This site poses a mixed chemical problem. Its helices carry many basic side chains, which repel a positively charged binder. Between them lie a small apolar patch, an isolated acid, and a stretch of exposed backbone that needs polar partners. A helical binder must therefore place greasy, polar and charged groups precisely on one surface. The target was the crossover junction endodeoxyribonuclease RuvC from a Myxococcales bacterium, an enzyme that cuts the four-way DNA junctions formed during recombination.

Target sequence: MTQSQPQPIRVLGIDPGSRRLGWAMVQCGRPPQRLDSGVLTAKASKPVAQRLGILLGELERLLAAHDPDVLAIGQAFVYKNPKTALVIGQARGIPLALCAARDMQIYEYQPSVIKQTVVGSGRATKEQMRRMVQLQFELSTLPLEDEADALAVALTYAIGAARPVASKDEMTDSRSYYLAVTEAAKRRGGKRR

Starting binder, a 63-residue minibinder: MPEGIRIMLELYREAQQAMTPRERQRAQQILLRALEAGDDSEEHFEEFRELIRAVAERKARAR

Co-folded model of the target and the binder:
């Protein structure tokens, strides 16, 4: 796919987990394009502060390499285990602070909103999410679970940020042409409904 | 990827900005059902085409 100039909005998607941090760099557009994605990990045997330092360094590198405009991040849950809640909060704080320090726009999403937006069901399973993410970005292999969640968060921003084609003036332009071509390509003779 | 699913994805991408959030949700659910079935069933494809037709007709009436 050919990139355009000027560059569309770049979104960093983050899904912090208890052991790993999923990340995705997505360029907004039609369709949105995955530029890069992955999972950051630090050895569980390292002290928490050292693990956070490793994540900080890796996120700084990603921000410098991609210079995104927006952070899209999953909201923290209320966890029954207080230790888990603290670790996730600590890990979540790193991308928030780094992106805020760069004056990036920051959007937080509830998991059900992400699932609703990407899959069309707020109760989507992890497998359904991975499949829809794979389809939407045309990935050759099924993404890792944390990677897929980060891609889904970025996609939630990209879909929600697109202006709906609800203005009549905008519909007179290219969008109306695409819909008319789609209508003409349908086989005629069938009943609607 | 089955051909019918690929075609539905292309149509979805072309129509996406004209869709309401509810219409996008419906399109996504049809795609998901087709993916879970692992086939190009004519039933899923026709359901998707009727949705696209409804979107186009709604936009035409709004003009």
């Amino acid at each position: 796919m050919t990139q355009s100039q000027p560059q569309p909005i770049r979104v960093l998607g983050i899904d912090p987990g208890s052991r790993r941090l999923g990340w995705a760099m997505v360029q907004c557009g039609r369709p949105p394009q995955r530029l890069d994605s992955g999972v950051l990990t630090a050895k569980a045997s390292k002290p928490v502060a050292q693990r956070l330092g490793i994540l900080l360094g890796e996120l700084e590198r990603l921000l410098a390499a991609h210079d995104p405009d927006v952070l899209a991040i999953g909201q923290a849950f209320v966890y029954k285990n207080p230790k888990t809640a603290l670790v996730i909060g600590q890990a979540r704080g790193i991308p928030l602070a780094l992106c805020a320090a760069r004056d990036m726009q920051i959007y937080e999403y509830q998991p059900s909103v992400i699932k609703q937006t990407v899959v069309g069901s707020g109760r989507a399973t992890k497998e359904q999410m991975r499949r829809m993410v794979q389809l939407q970005f045309e990935l050759s292999t099924l993404p890792l679970e944390d990677e897929a969640d980060a891609l889904a968060v970025a996609l939630t921003y990209a879909i929600g940020a697109a202006r709906p084609v609800a203005s009549k003036d905008e519909m007179t332009d290219s969008r109306s042409y695409y819909l008319a071509v789609t209508e003409a390509a349908k086989r005629r003779g069938g009943k609607r409904r | 990827m089955p051909e019918g699913i690929r075609i539905m994805l292309e149509l979805y991408r072309e129509a996406q900005q004209a869709m309401t959030p509810r219409e996008r949700q419906r399109a996504q659910q049809i795609l998901l059902r087709a993916l879970e079935a692992g086939d190009d069933s004519e039933e899923h494809f026709e359901e998707f085409r009727e949705l696209i037709r409804a979107v186009a007709e709604r936009k035409a009436r709004a003009r």

The structures were predicted, and the binding outcomes were computed from those interfaces; nothing was measured. Whether any of these designs really binds is unknown.

In the starting model, binder residues M1, L9, L31 and L35 packed against target L135, while L32 lay on target Q128 and M132. Binder R13 formed a salt bridge with target E138. The side chains of binder Q28 and Q29 hydrogen-bonded to target backbone between T117 and V119, and binder E36 hydrogen-bonded to target Q128.

## Candidate 1: Q28→A

Q28, in the binder's second helix, hydrogen-bonded through its side chain to the backbone of target T117 and V118 and packed on V119 and M132. The edit to alanine was predicted to leave the binder's hold on the target looser than in the best design so far, which stayed the starting design. The model no longer settled on a reliable placement for A28. Alanine's short, apolar side chain probably could not replace the amide's hydrogen bonds.

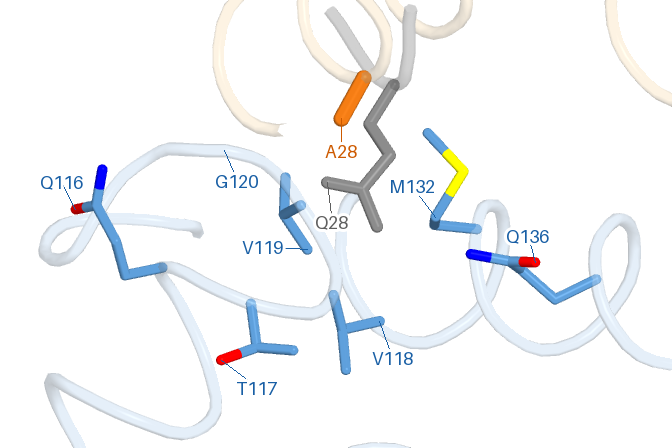
Close-up of Q28→A, with the old side chain gray, the new one orange and target residues including T117, V118 and M132 blue. In every panel, a dashed line is a polar contact in that particular model; the text goes by what most predictions agree on, which may be fewer bonds.

## Candidate 2: Q16→L

Q16, in the first helix, made no steady contact with the target. Predicted binding after the edit to leucine was greatly improved, tentatively, and this became the best design so far. L16 also lacked a steady target contact. Elsewhere, binder I7 now packed on target R188, Q25 packed on Q116, and Q28 gained a hydrogen bond to the backbone of G120, while K59 lost its packing on M171. The benefit was probably indirect, but the contacts did not establish how it arose.

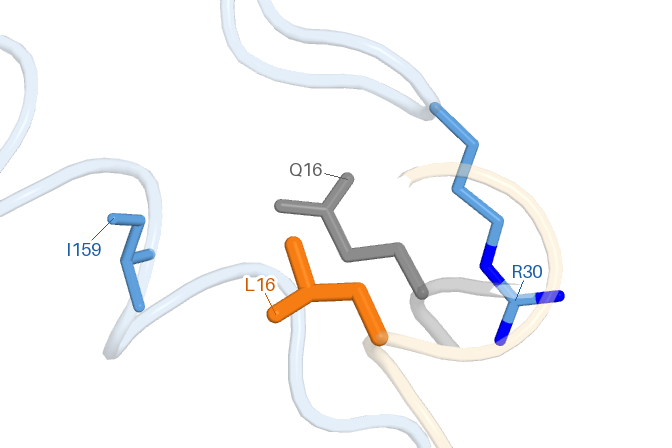
Close-up of Q16→L with target residues R30 and I159.

## Candidate 3: Q28→R

In the new best design, the Q28 side chain hydrogen-bonded to the backbone of target T117, V118 and G120, and packed on V119, G120 and M132. The edit to arginine was predicted to weaken binding to the target severely, so it was not kept. No dependable position emerged for R28. A longer, charged side chain probably fitted poorly where a neutral amide had sat.

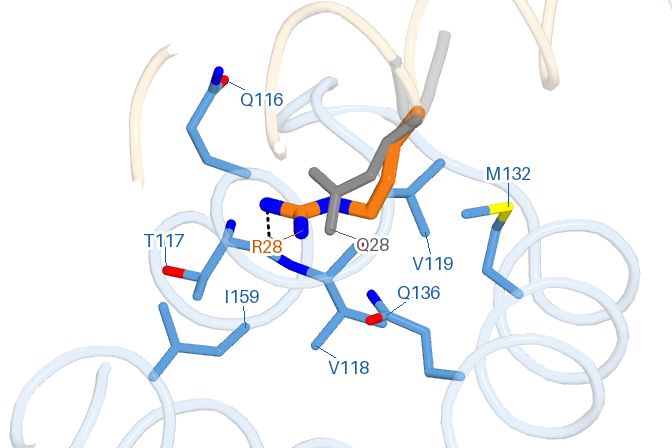
Close-up of Q28→R with target residues including T117, V118, V119 and M132.

## Candidate 4: K59→F

K59, in the third helix, made only slight contact with target S174. With the edit to phenylalanine, binding was predicted to be comparable, and the best design so far was retained. F59 packed on M171 and S174. The aromatic ring found more surface, but this contact probably contributed little to the interface as a whole.

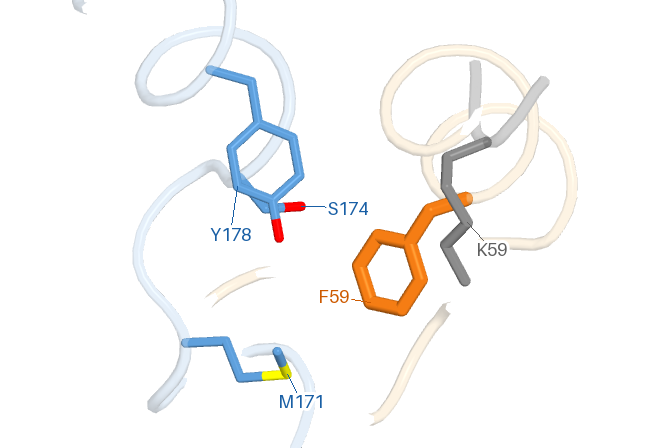
Close-up of K59→F with target residues M171, S174 and Y178.

## Candidate 5: Q17→M

Q17, in the first helix, packed on target R30. The predicted binding call for the edit to methionine was a loss, and the best design so far stood. M17 reached R30, P32 and I159. Binder Y12 gained a hydrogen bond to and packing on target Q136, and L16 packed on I159. In exchange, L9 lost its packing on E138 and Q25 its packing on Q116. With more contacts gained than lost, the interface gave no clear reason for the result.

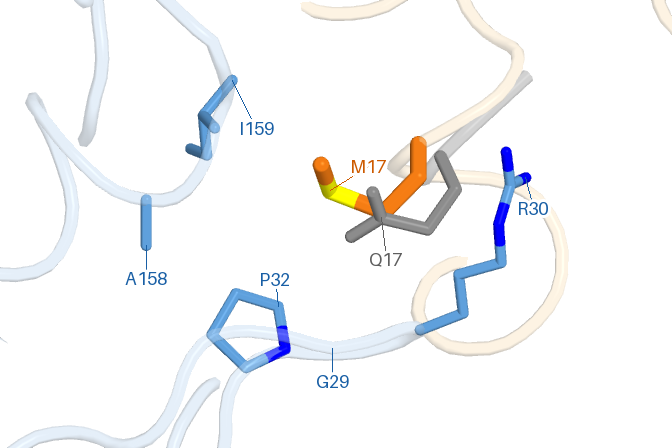
Close-up of Q17→M, the old binder laid onto the new pose, with target residues including R30, P32 and I159.

## Candidate 6: R63→H

R63, the binder's last residue, hydrogen-bonded through its side chain to the backbone of target M171. For the edit to histidine, the predicted outcome was no change in affinity, and the best design so far was kept. H63 only grazed T172. The lost hydrogen bond was probably of little value at the end of the chain.

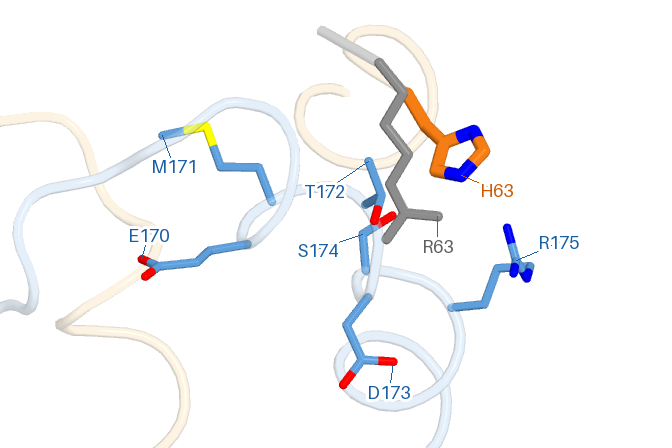
Close-up of R63→H with target residues including M171, T172 and S174.

## Candidate 7: L35→E

L35, in the second helix, packed on target R131 and L135, and its backbone hydrogen-bonded to R131. The edit to glutamate was predicted to leave the binder's hold much looser than in the best design so far, and it was dropped. E35 had no trustworthy placement. A charged group was probably a poor substitute for an apolar one beside L135, even with the basic R131 nearby.

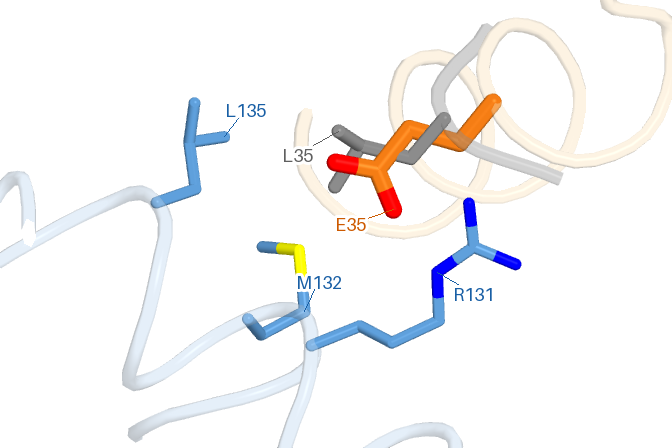
Close-up of L35→E, the variant laid onto the earlier design's pose, with target residues R131, M132 and L135.

## Candidate 8: Y12→R

Y12, in the first helix, touched target Q136 only lightly. Predicted binding after the edit to arginine was sharply reduced, tentatively, leaving the best design so far in place. R12 touched Q136 just as lightly, but its neighbors changed. Binder R13 lost its hydrogen bond to the Q136 backbone and its packing on E138, and packed on R30 instead; L9 also left E138, while Q29 gained a hydrogen bond to the G120 backbone. Bringing R13 against the like-charged R30 probably hurt.

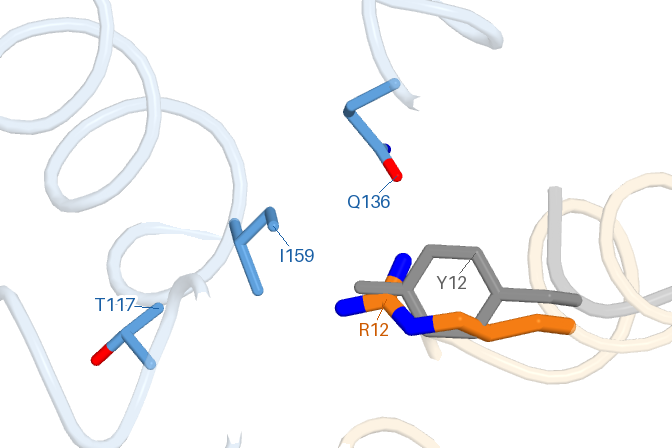
Close-up of Y12→R with target residues T117, Q136 and I159.

## Candidate 9: L35→P

This edit returned to L35, with its packing on target R131 and L135 and its backbone hydrogen bond to R131. Proline was predicted to weaken binding to the target severely, and the best design so far did not change. P35 could not be placed with confidence. Proline is generally disruptive within a helix, which probably mattered here.

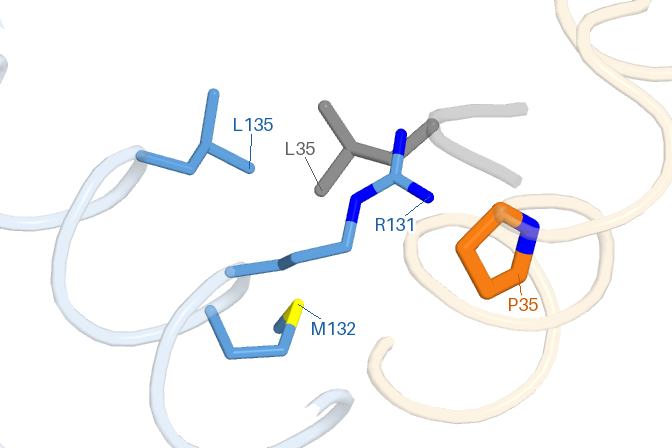
Close-up of L35→P, the variant laid onto the earlier design's pose, with target residues R131, M132 and L135.

## Candidate 10: L35→I

The same leucine was next exchanged for isoleucine, an equally apolar side chain of different shape. With this edit, binding was predicted to be far poorer, so L35 remained. I35 still packed on target R131 and L135, but binder M1 lost its packing on L135 and L9 its packing on E138. Apolar character alone was evidently not enough in the model; side-chain shape probably mattered too.

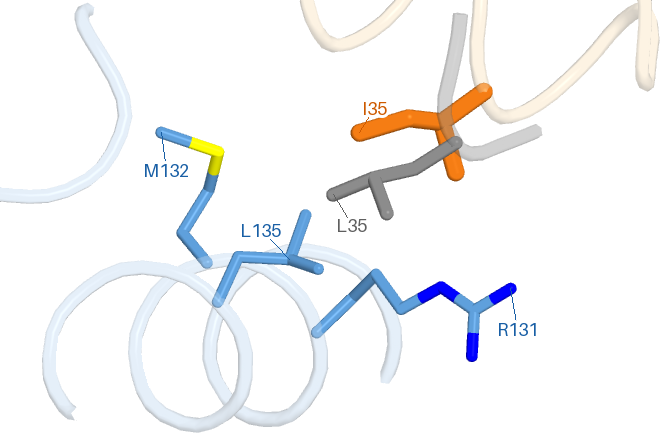
Close-up of L35→I with target residues R131, M132 and L135.

## Candidate 11: A56→Q

A56, in the third helix, lay only lightly against target Y178. The predicted binding call for the edit to glutamine was no change, and the best design so far was retained. Q56 made no steady contact, and the whole pose shifted: binder R24 now packed on T117, while I7 lost R188. The original contact was probably too slight to matter much.

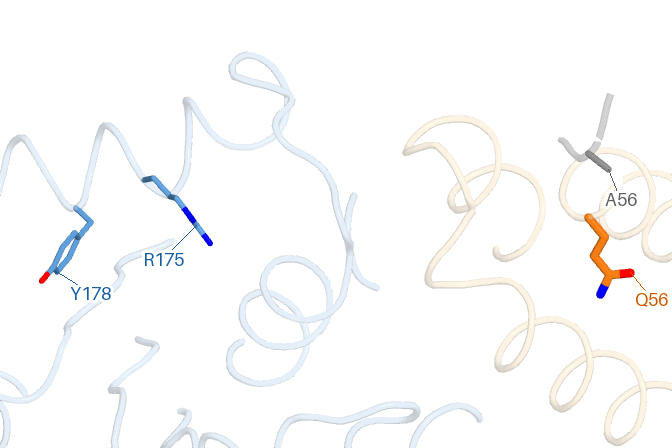
Close-up of A56→Q with target residues R175 and Y178.

## Candidate 12: L32→N

L32, in the second helix, packed on target Q128 and M132. For the edit to asparagine, the predicted outcome was a large loss of affinity, and the best design so far kept its leucine. The model gave N32 no reliable position. A shorter, polar side chain was probably a poor partner for the apolar M132.

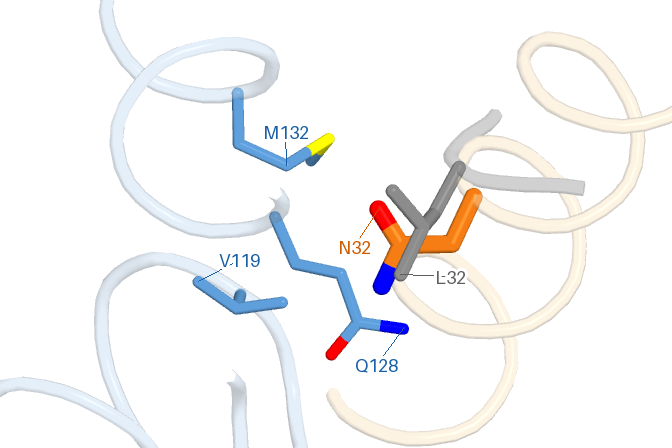
Close-up of L32→N, the variant laid onto the earlier design's pose, with target residues V119, Q128 and M132.

## Candidate 13: L11→I

L11, in the first helix, brushed target V181. The edit to isoleucine was predicted to leave the binder's hold much looser than in the best design so far, and it was not adopted. I11 packed on A180 and V181, and binder I52, R53 and A56 gained packing on Y177, Y178 and S174 respectively. I7 lost R188 and L9 lost E138. The contacts did not account for so large a loss.

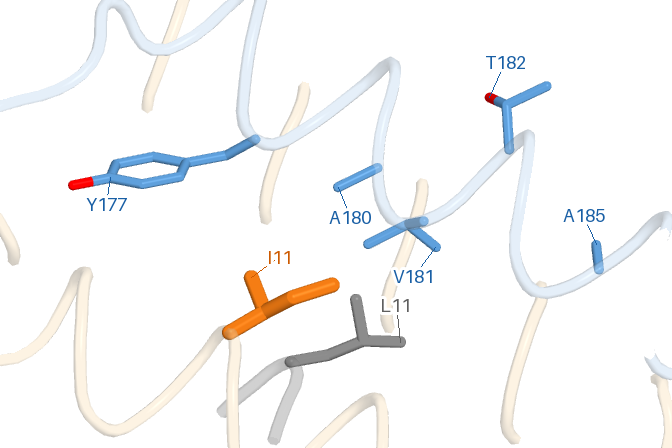
Close-up of L11→I with target residues including Y177, A180 and V181.

## Candidate 14: Q17→G

Q17 still packed on target R30 in the best design so far. Predicted binding after the edit to glycine was unchanged, tentatively, and Q17 was kept. G17 made only faint contact with R30, R163, P164 and V165; binder R53 gained packing on Y178, and I7 lost R188. The glutamine side chain was probably not essential here.

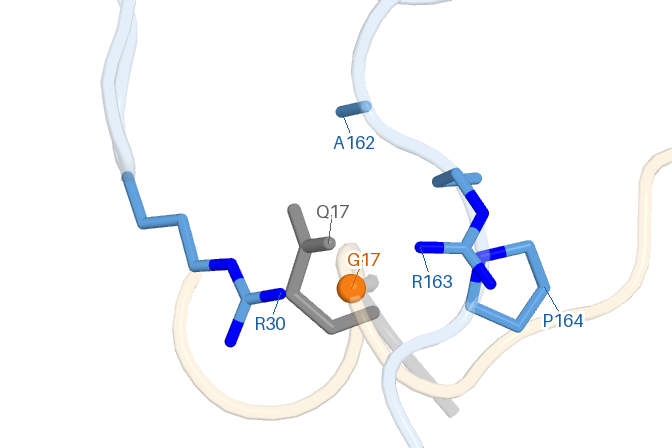
Close-up of Q17→G with target residues R30, A162, R163 and P164.

## Candidate 15: R24→L

R24, in the second helix, lightly touched target Q116, T117 and I159. The edit to leucine was predicted to weaken binding to the target severely, so the arginine stayed. L24 had no settled position. Leucine cannot offer the polar interactions available to arginine, a probable disadvantage beside Q116 and T117.

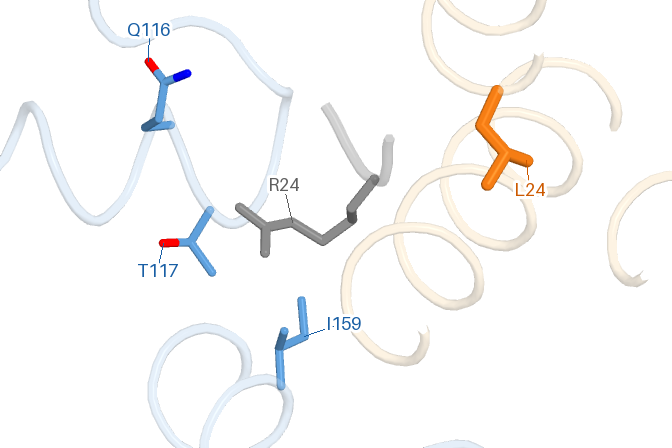
Close-up of R24→L, the variant laid onto the earlier design's pose, with target residues Q116, T117 and I159.

## Candidate 16: P21→V

P21, in the second helix, made no steady target contact. With the edit to valine, binding was predicted to be better, and this became the best design so far. V21 only skimmed R163, while binder Q25 lost its hydrogen bond to and packing on Q116. The contacts did not explain the gain, which may have come through the binder's own structure.

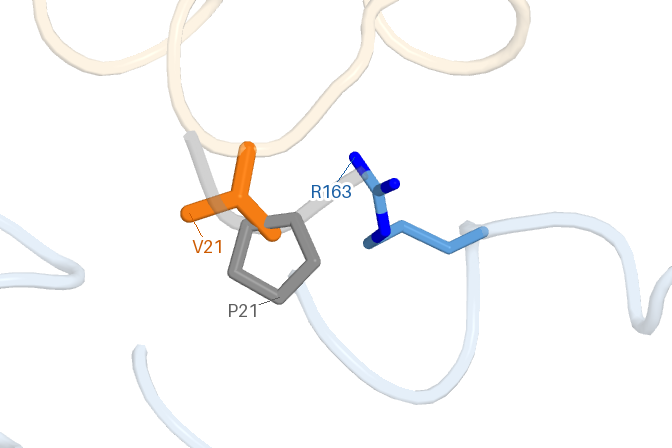
Close-up of P21→V with target residue R163.

## Final design

The overall best design carried Q16→L and P21→V, and its predicted binding was far better than that of the start.

Final binder sequence: MPEGIRIMLELYREALQAMTVRERQRAQQILLRALEAGDDSEEHFEEFRELIRAVAERKARAR

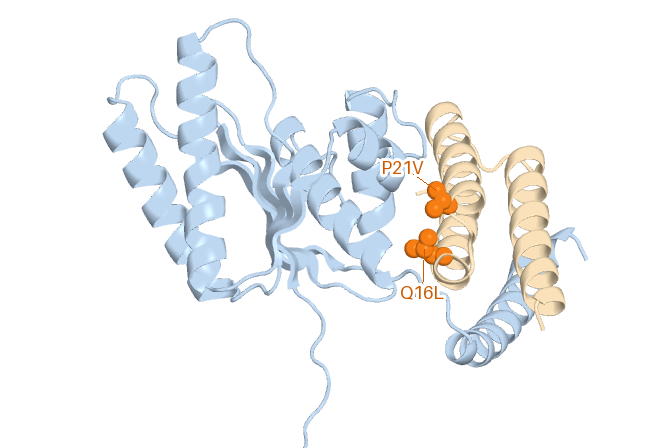
The whole final complex, with the target pale blue, the binder pale orange and the side chains that differ from the start shown as orange spheres.

## What this target wants from a binder

The predictions favored a second helix that combined polar and apolar side chains. Position 28 wanted glutamine, whose side chain reached the backbone of target T117, V118 and G120; alanine and arginine both fared worse. Position 35 wanted leucine specifically, since glutamate, proline and even isoleucine brought large predicted losses. Leucine at 32 suited target M132 better than asparagine did, and arginine at 24 was favored over leucine beside Q116 and T117.

On the first helix, the predictions favored leucine at 16 and disfavored arginine at 12 and isoleucine at 11. Position 17 tolerated glycine but not methionine, so extra contact there was no guarantee of benefit. Valine was favored over proline at 21. Positions 56, 59 and 63 each accepted the one replacement tried.

Binder R13, paired with target E138, and Q29, bonded to the V119 backbone, also looked useful, but neither was tested by substitution. Binder R49 sat close to the like-charged target R192, a possible weakness that was likewise untested. Overall, the predictions favored preserving the second helix's contacts and avoiding added positive charge at positions 12 and 28.